# Designing a minibinder for ribosomal protein uL24

The target is large ribosomal subunit protein uL24 from Fokinia: MAARVVKGDEVIVISGKYKGKIGKVLAVLASECEVVVAGVNIRSKKQKANAGGYQNIEFPLPLSKVMHIDPSDRKPCRIGFKVSDGKKIRYSKRSGVDIQSPEYIKSTSIEKA

The starting binder is: GDPEEEFERRVERLLRAFFEWARREGEYDFPGDEKTARILGYIFFYRLIRRNPDASDEEYFEAVARKFKEYAREQRQ

Folding the sequences together gives this model.
């Protein structure tokens, strides 16, 4: 099954207390059917006086609470899948415009001492 | 102090210790960039400790490592 939502997508929250919030997908927890959206569902930390700065942690939302943003008019849209040039691609069912997949980033190794 | 702040500091302490532990025990491929790995690790520890507050640090580390492995497998599909 091709993934509906992937890291890097721009999504809008369509229900719940964060309805109307827009952000970039930071991670998808497929087994939990959840998504982490930048700037949404933040649990802020107390500000440090002298260093470190704020530490903000976005907590997951159910995938059912988000939709994609249509690239042409930036309104919420459902997506479909089609084959183009031998590749399976996503497109907005609202406008028919393709939804570009963000470039894959290899896994990050834990820094060594 | 605020009990929620104390809980969050415990999560942060365990998360820092986890990355050090993972380096010593073996190389782990974490999905995405470093920011994403830290966010996911925080969420995994937060949820795990909430559900089982009396586990040892090593039990938490092993469980979170399994969560990261599960996540990595999902990303390859």

All structures and outcomes here are computed predictions, and none has been confirmed by experiment.

## Helix 3 and its surroundings

Binder E74 hydrogen-bonds to target A30 and S31, while E5 grazes target K46, so what does E5H+E74T do? The mutant ranks about level with the start, which remains the incumbent, our best design so far. Neither new residue keeps a steady contact, suggesting those hydrogen bonds are dispensable.

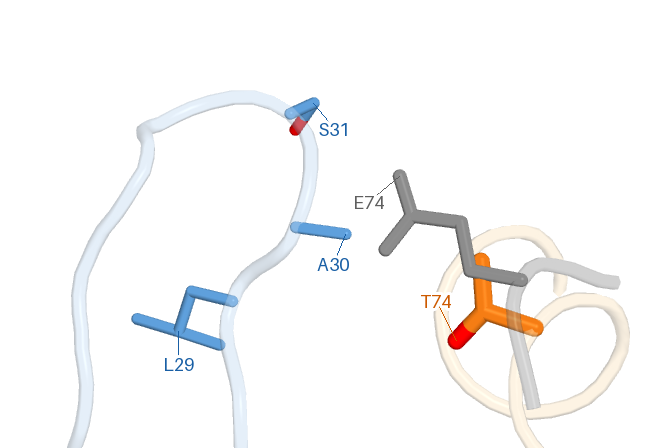
E74T beside target L29, A30 and S31, with the old side chain gray, the new one orange and target residues blue. Dashes in these pictures mark polar contacts in a single prediction; some don't hold up in repeat predictions, and the text doesn't count them.

What about E5Y+R23Q+L40K+Y71M, where R23 rests on target K112, L40 on target A27, and Y71 on target A27 and L29? It is predicted to bind far worse. No reliable binding arrangement emerges; placing lysine against a nonpolar patch may be costly, though no mutation is isolated.

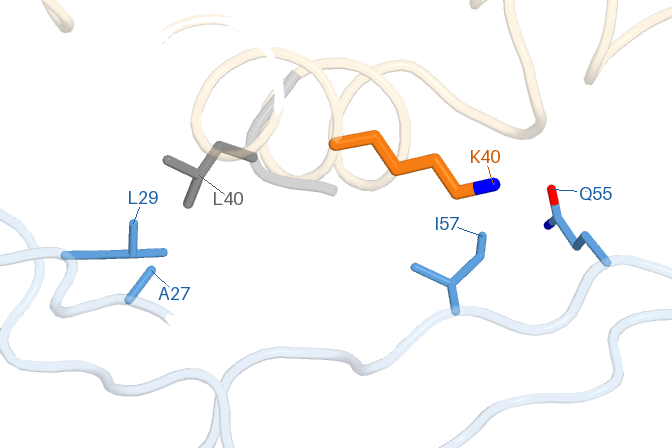
L40K with target A27, L29, Q55 and I57.

Binder D29 skims target residues 107 to 109. How does changing it alongside two familiar positions, in R23V+D29L+E74W, turn out? The ranking hardly moves, and the incumbent stays. V23 and L29 sit free of the target, W74 lies against target A30 and S31, and I39 picks up target I57. Packing may offset the lost hydrogen bonds.

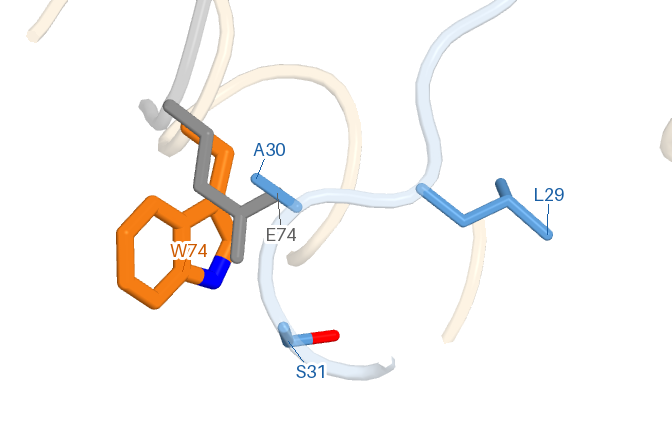
E74W with target L29, A30 and S31.

Binder R47 forms a salt bridge with target E34 and leans on target P60; I39 and E70 make only glancing contacts. What follows from E5Q+I39L+R47H+E70N? It is computed to be strongly unfavorable, and the binder cannot be placed confidently. Shorter, mostly neutral histidine probably cannot sustain the bridge, although the other mutations may contribute.

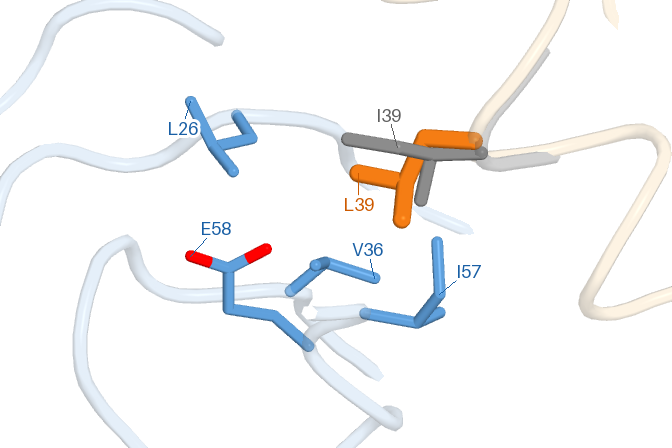
I39L with target L26, V36, I57 and E58.

With E12 brushing target Q55 and Y71 covering target A27 and L29, does E12Y+Y71F matter? It is computed to be roughly neutral and is not kept. F71 holds the same contacts, so the hydroxyl seems unnecessary. Y12 reaches target Y54 and I39 meets target I57, without evident benefit.

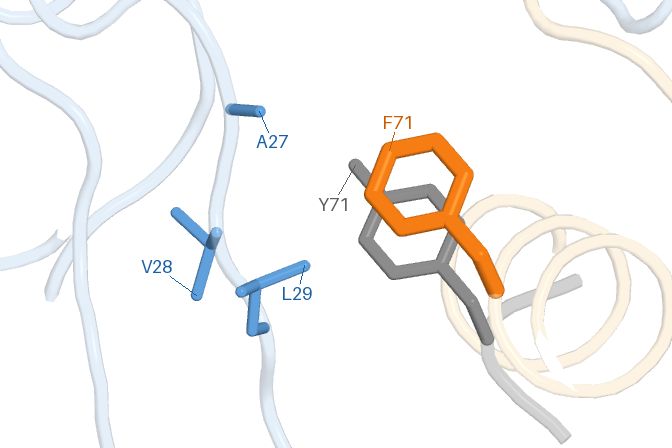
Y71F with target A27, V28 and L29.

Suppose we try E5M+R23A+E34V+E74W, where the binder's own E34 scarcely reaches target E111? Predicted binding is about the same, leaving the incumbent in place. W74 again covers target A30 and S31, while the other new residues make faint contact at most, as expected of peripheral positions.

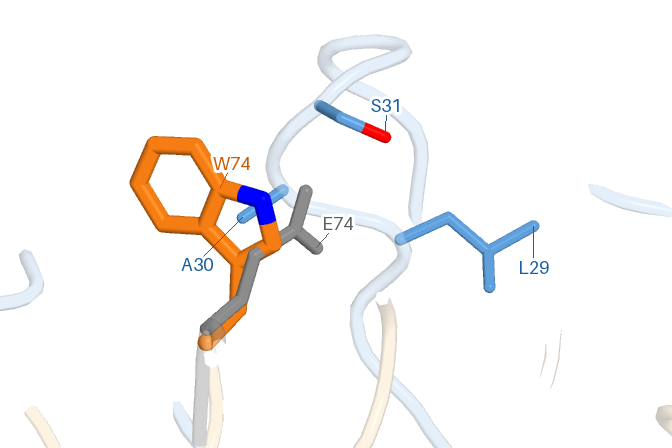
E74W near target L29, A30 and S31.

Binder K67 pairs with target E32, Q75 hydrogen-bonds to the backbone of target V28, and T36 grazes target K7, L26 and A27. Where does E12F+T36I+K67L+Q75N land? It ranks alongside the incumbent, which stays. N75 preserves the hydrogen bond, I36 remains marginal, and F12 and L67 have no steady partner. The K67 salt bridge appears expendable.

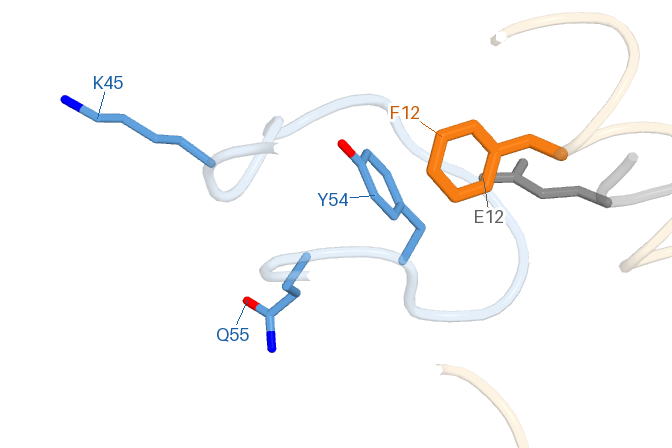
E12F with target K45, Y54 and Q55.

## Helices 1 and 2 along target residues 43 to 47

Binder F30 shares a backbone hydrogen bond with target T108 and rests on target I110, E12 brushes target Q55, and R38 has no steady partner. What comes of E12D+F30E+R38L? The mutant is predicted to bind better and becomes the incumbent. E30 gives up its predecessor's contacts and L38 makes no lasting ones, but D12 forms a salt bridge with target K45. The shorter acid may position its charge better, though credit cannot be divided among the three.

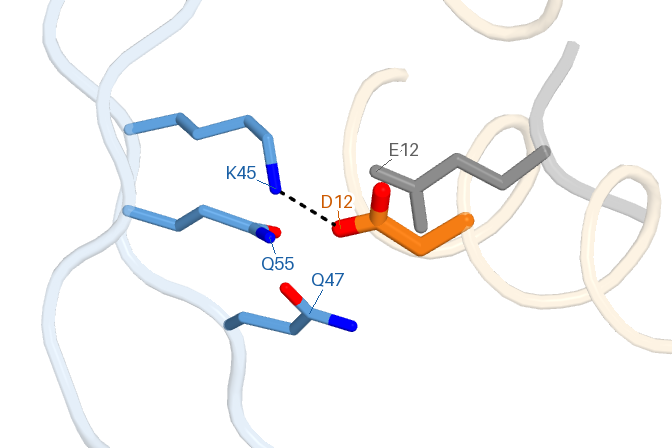
E12D with target K45, Q47 and Q55.

Now Y46 rests on target F59, Q75 bonds to target V28, E70 grazes target S31, and F61 has no steady target contact. How does Y46D+F61L+E70R+Q75E fare? It ranks higher, and all four mutations carry forward. D46 still meets target F59, while E75 only skims target K7. The binder shifts, losing the bond from E74 to the backbone of target S31 but bringing E4, E5 and E8 against target K46 and Q47. This closer fit of acidic helix 1 to a basic loop plausibly explains the gain.

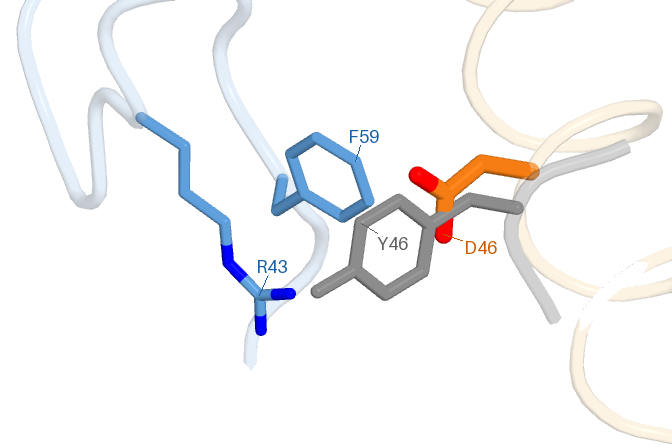
Y46D with target R43 and F59.

D46 touches target F59, whereas E27 and A37 have no stable target partners. What does E27L+A37G+D46Y give? This is expected to be a much weaker binder. Y46 still contacts target F59, but the binder moves and E4 and E5 lose their hold on the target loop. Tyrosine's bulk or the lost charge may be responsible, or glycine may destabilize helix 2.

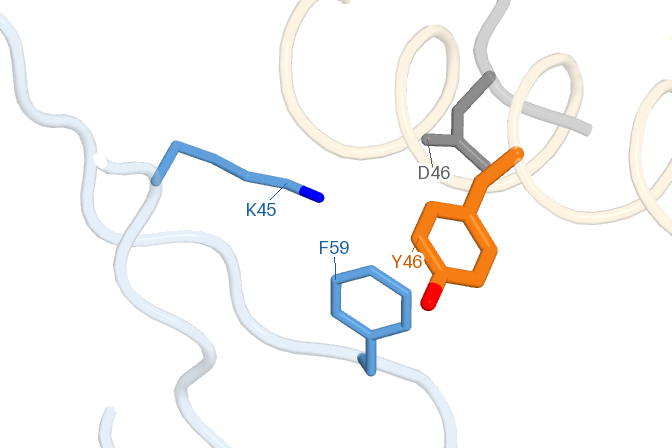
D46Y with target K45 and F59.

D12 now engages target K45 and Q47, R47 still pairs with target E34, and E25 has no steady partner. Where does D12E+E25D+R47L rank? It ranks far lower, with no dependable placement. Leucine cannot form a salt bridge, and the longer glutamate may fit the loop poorly; either could explain the drop.

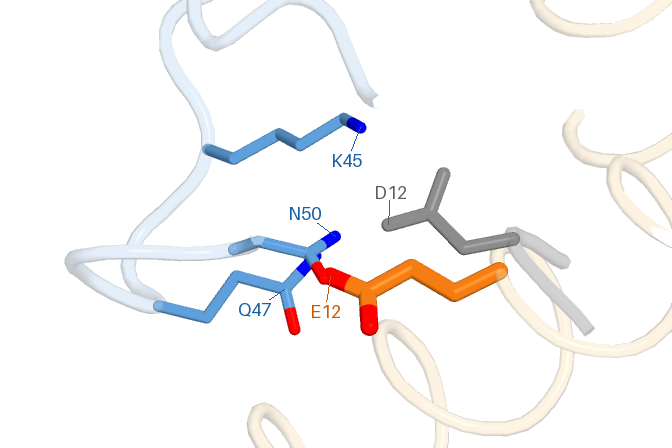
D12E, overlaid on the earlier design's pose, with target K45, Q47 and N50.

What of E4A+D12E+L38E+F68N, given that E4 lies against target K46, L38 now meets target Y54, and F68 has no lasting target contact? The combination is computed to be very unfavorable, and its docking is uncertain. D12E is again a suspect, but so is the loss of two hydrophobic side chains, one of which, F68, might support the binder's fold.

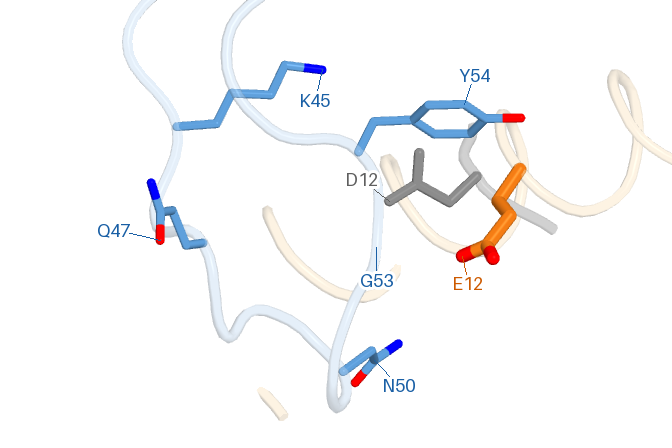
D12E with target K45, Q47, N50, G53 and Y54.

## Helices 2 and 3 across the target's strands

L40 sits on target A27, and R47 contacts target E34 and P60. What is the effect of L40A+R47K? The mutant is predicted to bind far worse, and no trustworthy complex emerges. Keeping the positive charge is not enough in this pair: arginine's geometry, leucine's bulk or both probably matter.

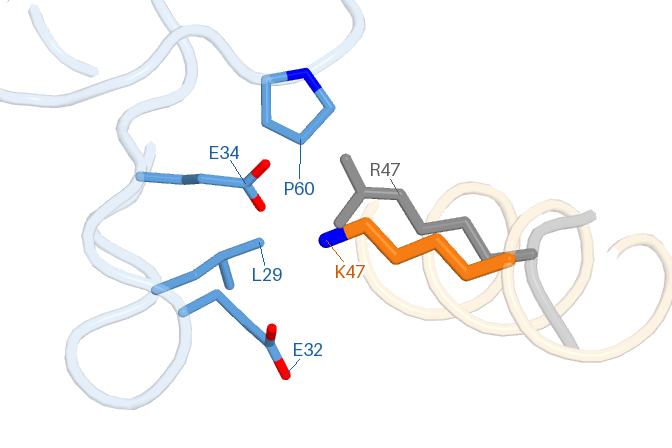
R47K, overlaid on the earlier design's pose, with target L29, E32, E34 and P60.

L38 contacts target Y54, while I39 only skirts target L26, V36, I57 and E58. What happens with L38M+I39K? It is computed to be favorable and becomes the incumbent. M38 retains target Y54. K39 lies along target Y54 and I57, hydrogen-bonds to the backbone of target N56 and pairs with target E58. Binder D2 and I43 also gain packing. Lysine is the likelier contributor, offering both a nonpolar stem and a charged tip, but it is not tested alone.

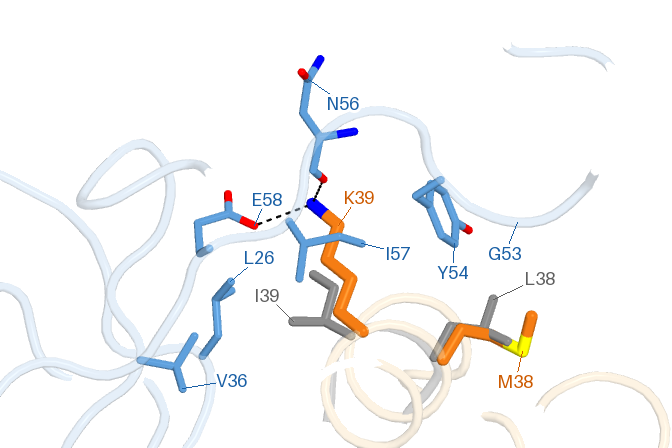
L38M+I39K with target L26, V36, G53, Y54, N56, I57 and E58.

E5 now touches target K46 and Q47, R47 and Y71 retain their original partners, and A65 has none. How does E5Y+R47H+A65Y+Y71L compare? A far weaker binder is expected, with no reliable position on the target. Every mutant replacing R47 has dropped sharply, suggesting its salt bridge matters, although each carries other mutations.

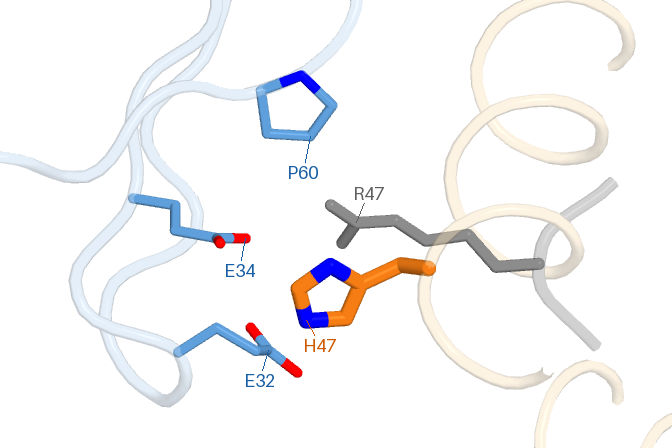
R47H with target E32, E34 and P60.

Y42 nestles against target K45, I57 and F59, and R76 makes no steady contact. What does Y42L+R76Q do? It ranks much lower. L42 keeps the same partners, but the binder shifts: D2 and E5 lose target K46, and although E8 gains a salt bridge to target K45, positive R50 also approaches that lysine. The aromatic ring may help set the binder's orientation.

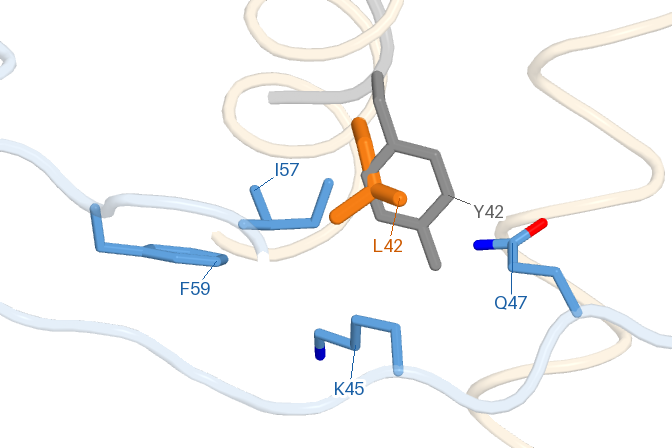
Y42L with target K45, Q47, I57 and F59.

F68 has no steady target partner and E75 merely brushes target K7, so what should we expect from F68Y+E75Q? Predicted binding is far worse. Y68 still lacks a partner and Q75 grazes target K7 and V28, yet the binder shifts, losing packing at target K46, Y54 and A30. The mutated residues' own contacts do not explain so large a loss.

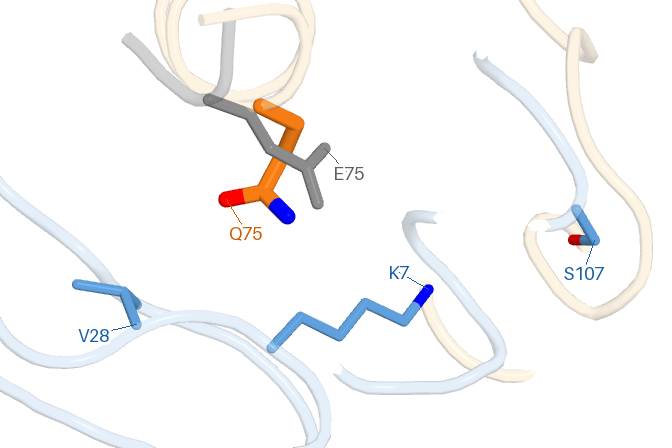
E75Q with target K7, V28 and S107.

## The whole interface

The best design carries E12D+F30E+R38M+I39K+Y46D+F61L+E70R+Q75E and is predicted to bind far better than the start, with a confidently modelled interface: GDPEEEFERRVDRLLRAFFEWARREGEYDEPGDEKTAMKLGYIFFDRLIRRNPDASDEEYLEAVARKFKRYAREERQ

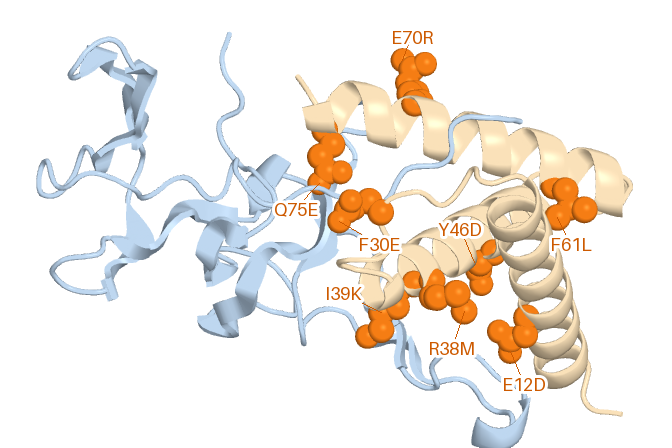
The final complex, with the target pale blue, the binder pale orange and side chains that differ from the start as orange spheres.

So what does this target want? On helix 1, the predictions favor acidic residues facing target K45, K46 and Q47: E4, E5, E8 and the short D12, joined by nearby D2. On helix 2, they favor aromatic Y42 and nonpolar I43 over target I57 and F59, and a hydrophobic residue at 38 against target Y54. Complementary charges surround these, with binder K39, D46 and R47 pairing with target E58, R43 and E34, respectively. Binder L40, F44 and an aromatic ring at 71 cover the patch formed by target A27 and L29.

Binder positions 23, 67 and 74 appear tolerant, at least in the starting design. Because mutations always come in groups, the cautions are inferences: the predictions disfavor replacing R47, putting a small or charged residue at 40, removing the ring at 42, and reverting D12, D46 or E75 once helix 1 lies against the target's basic loop.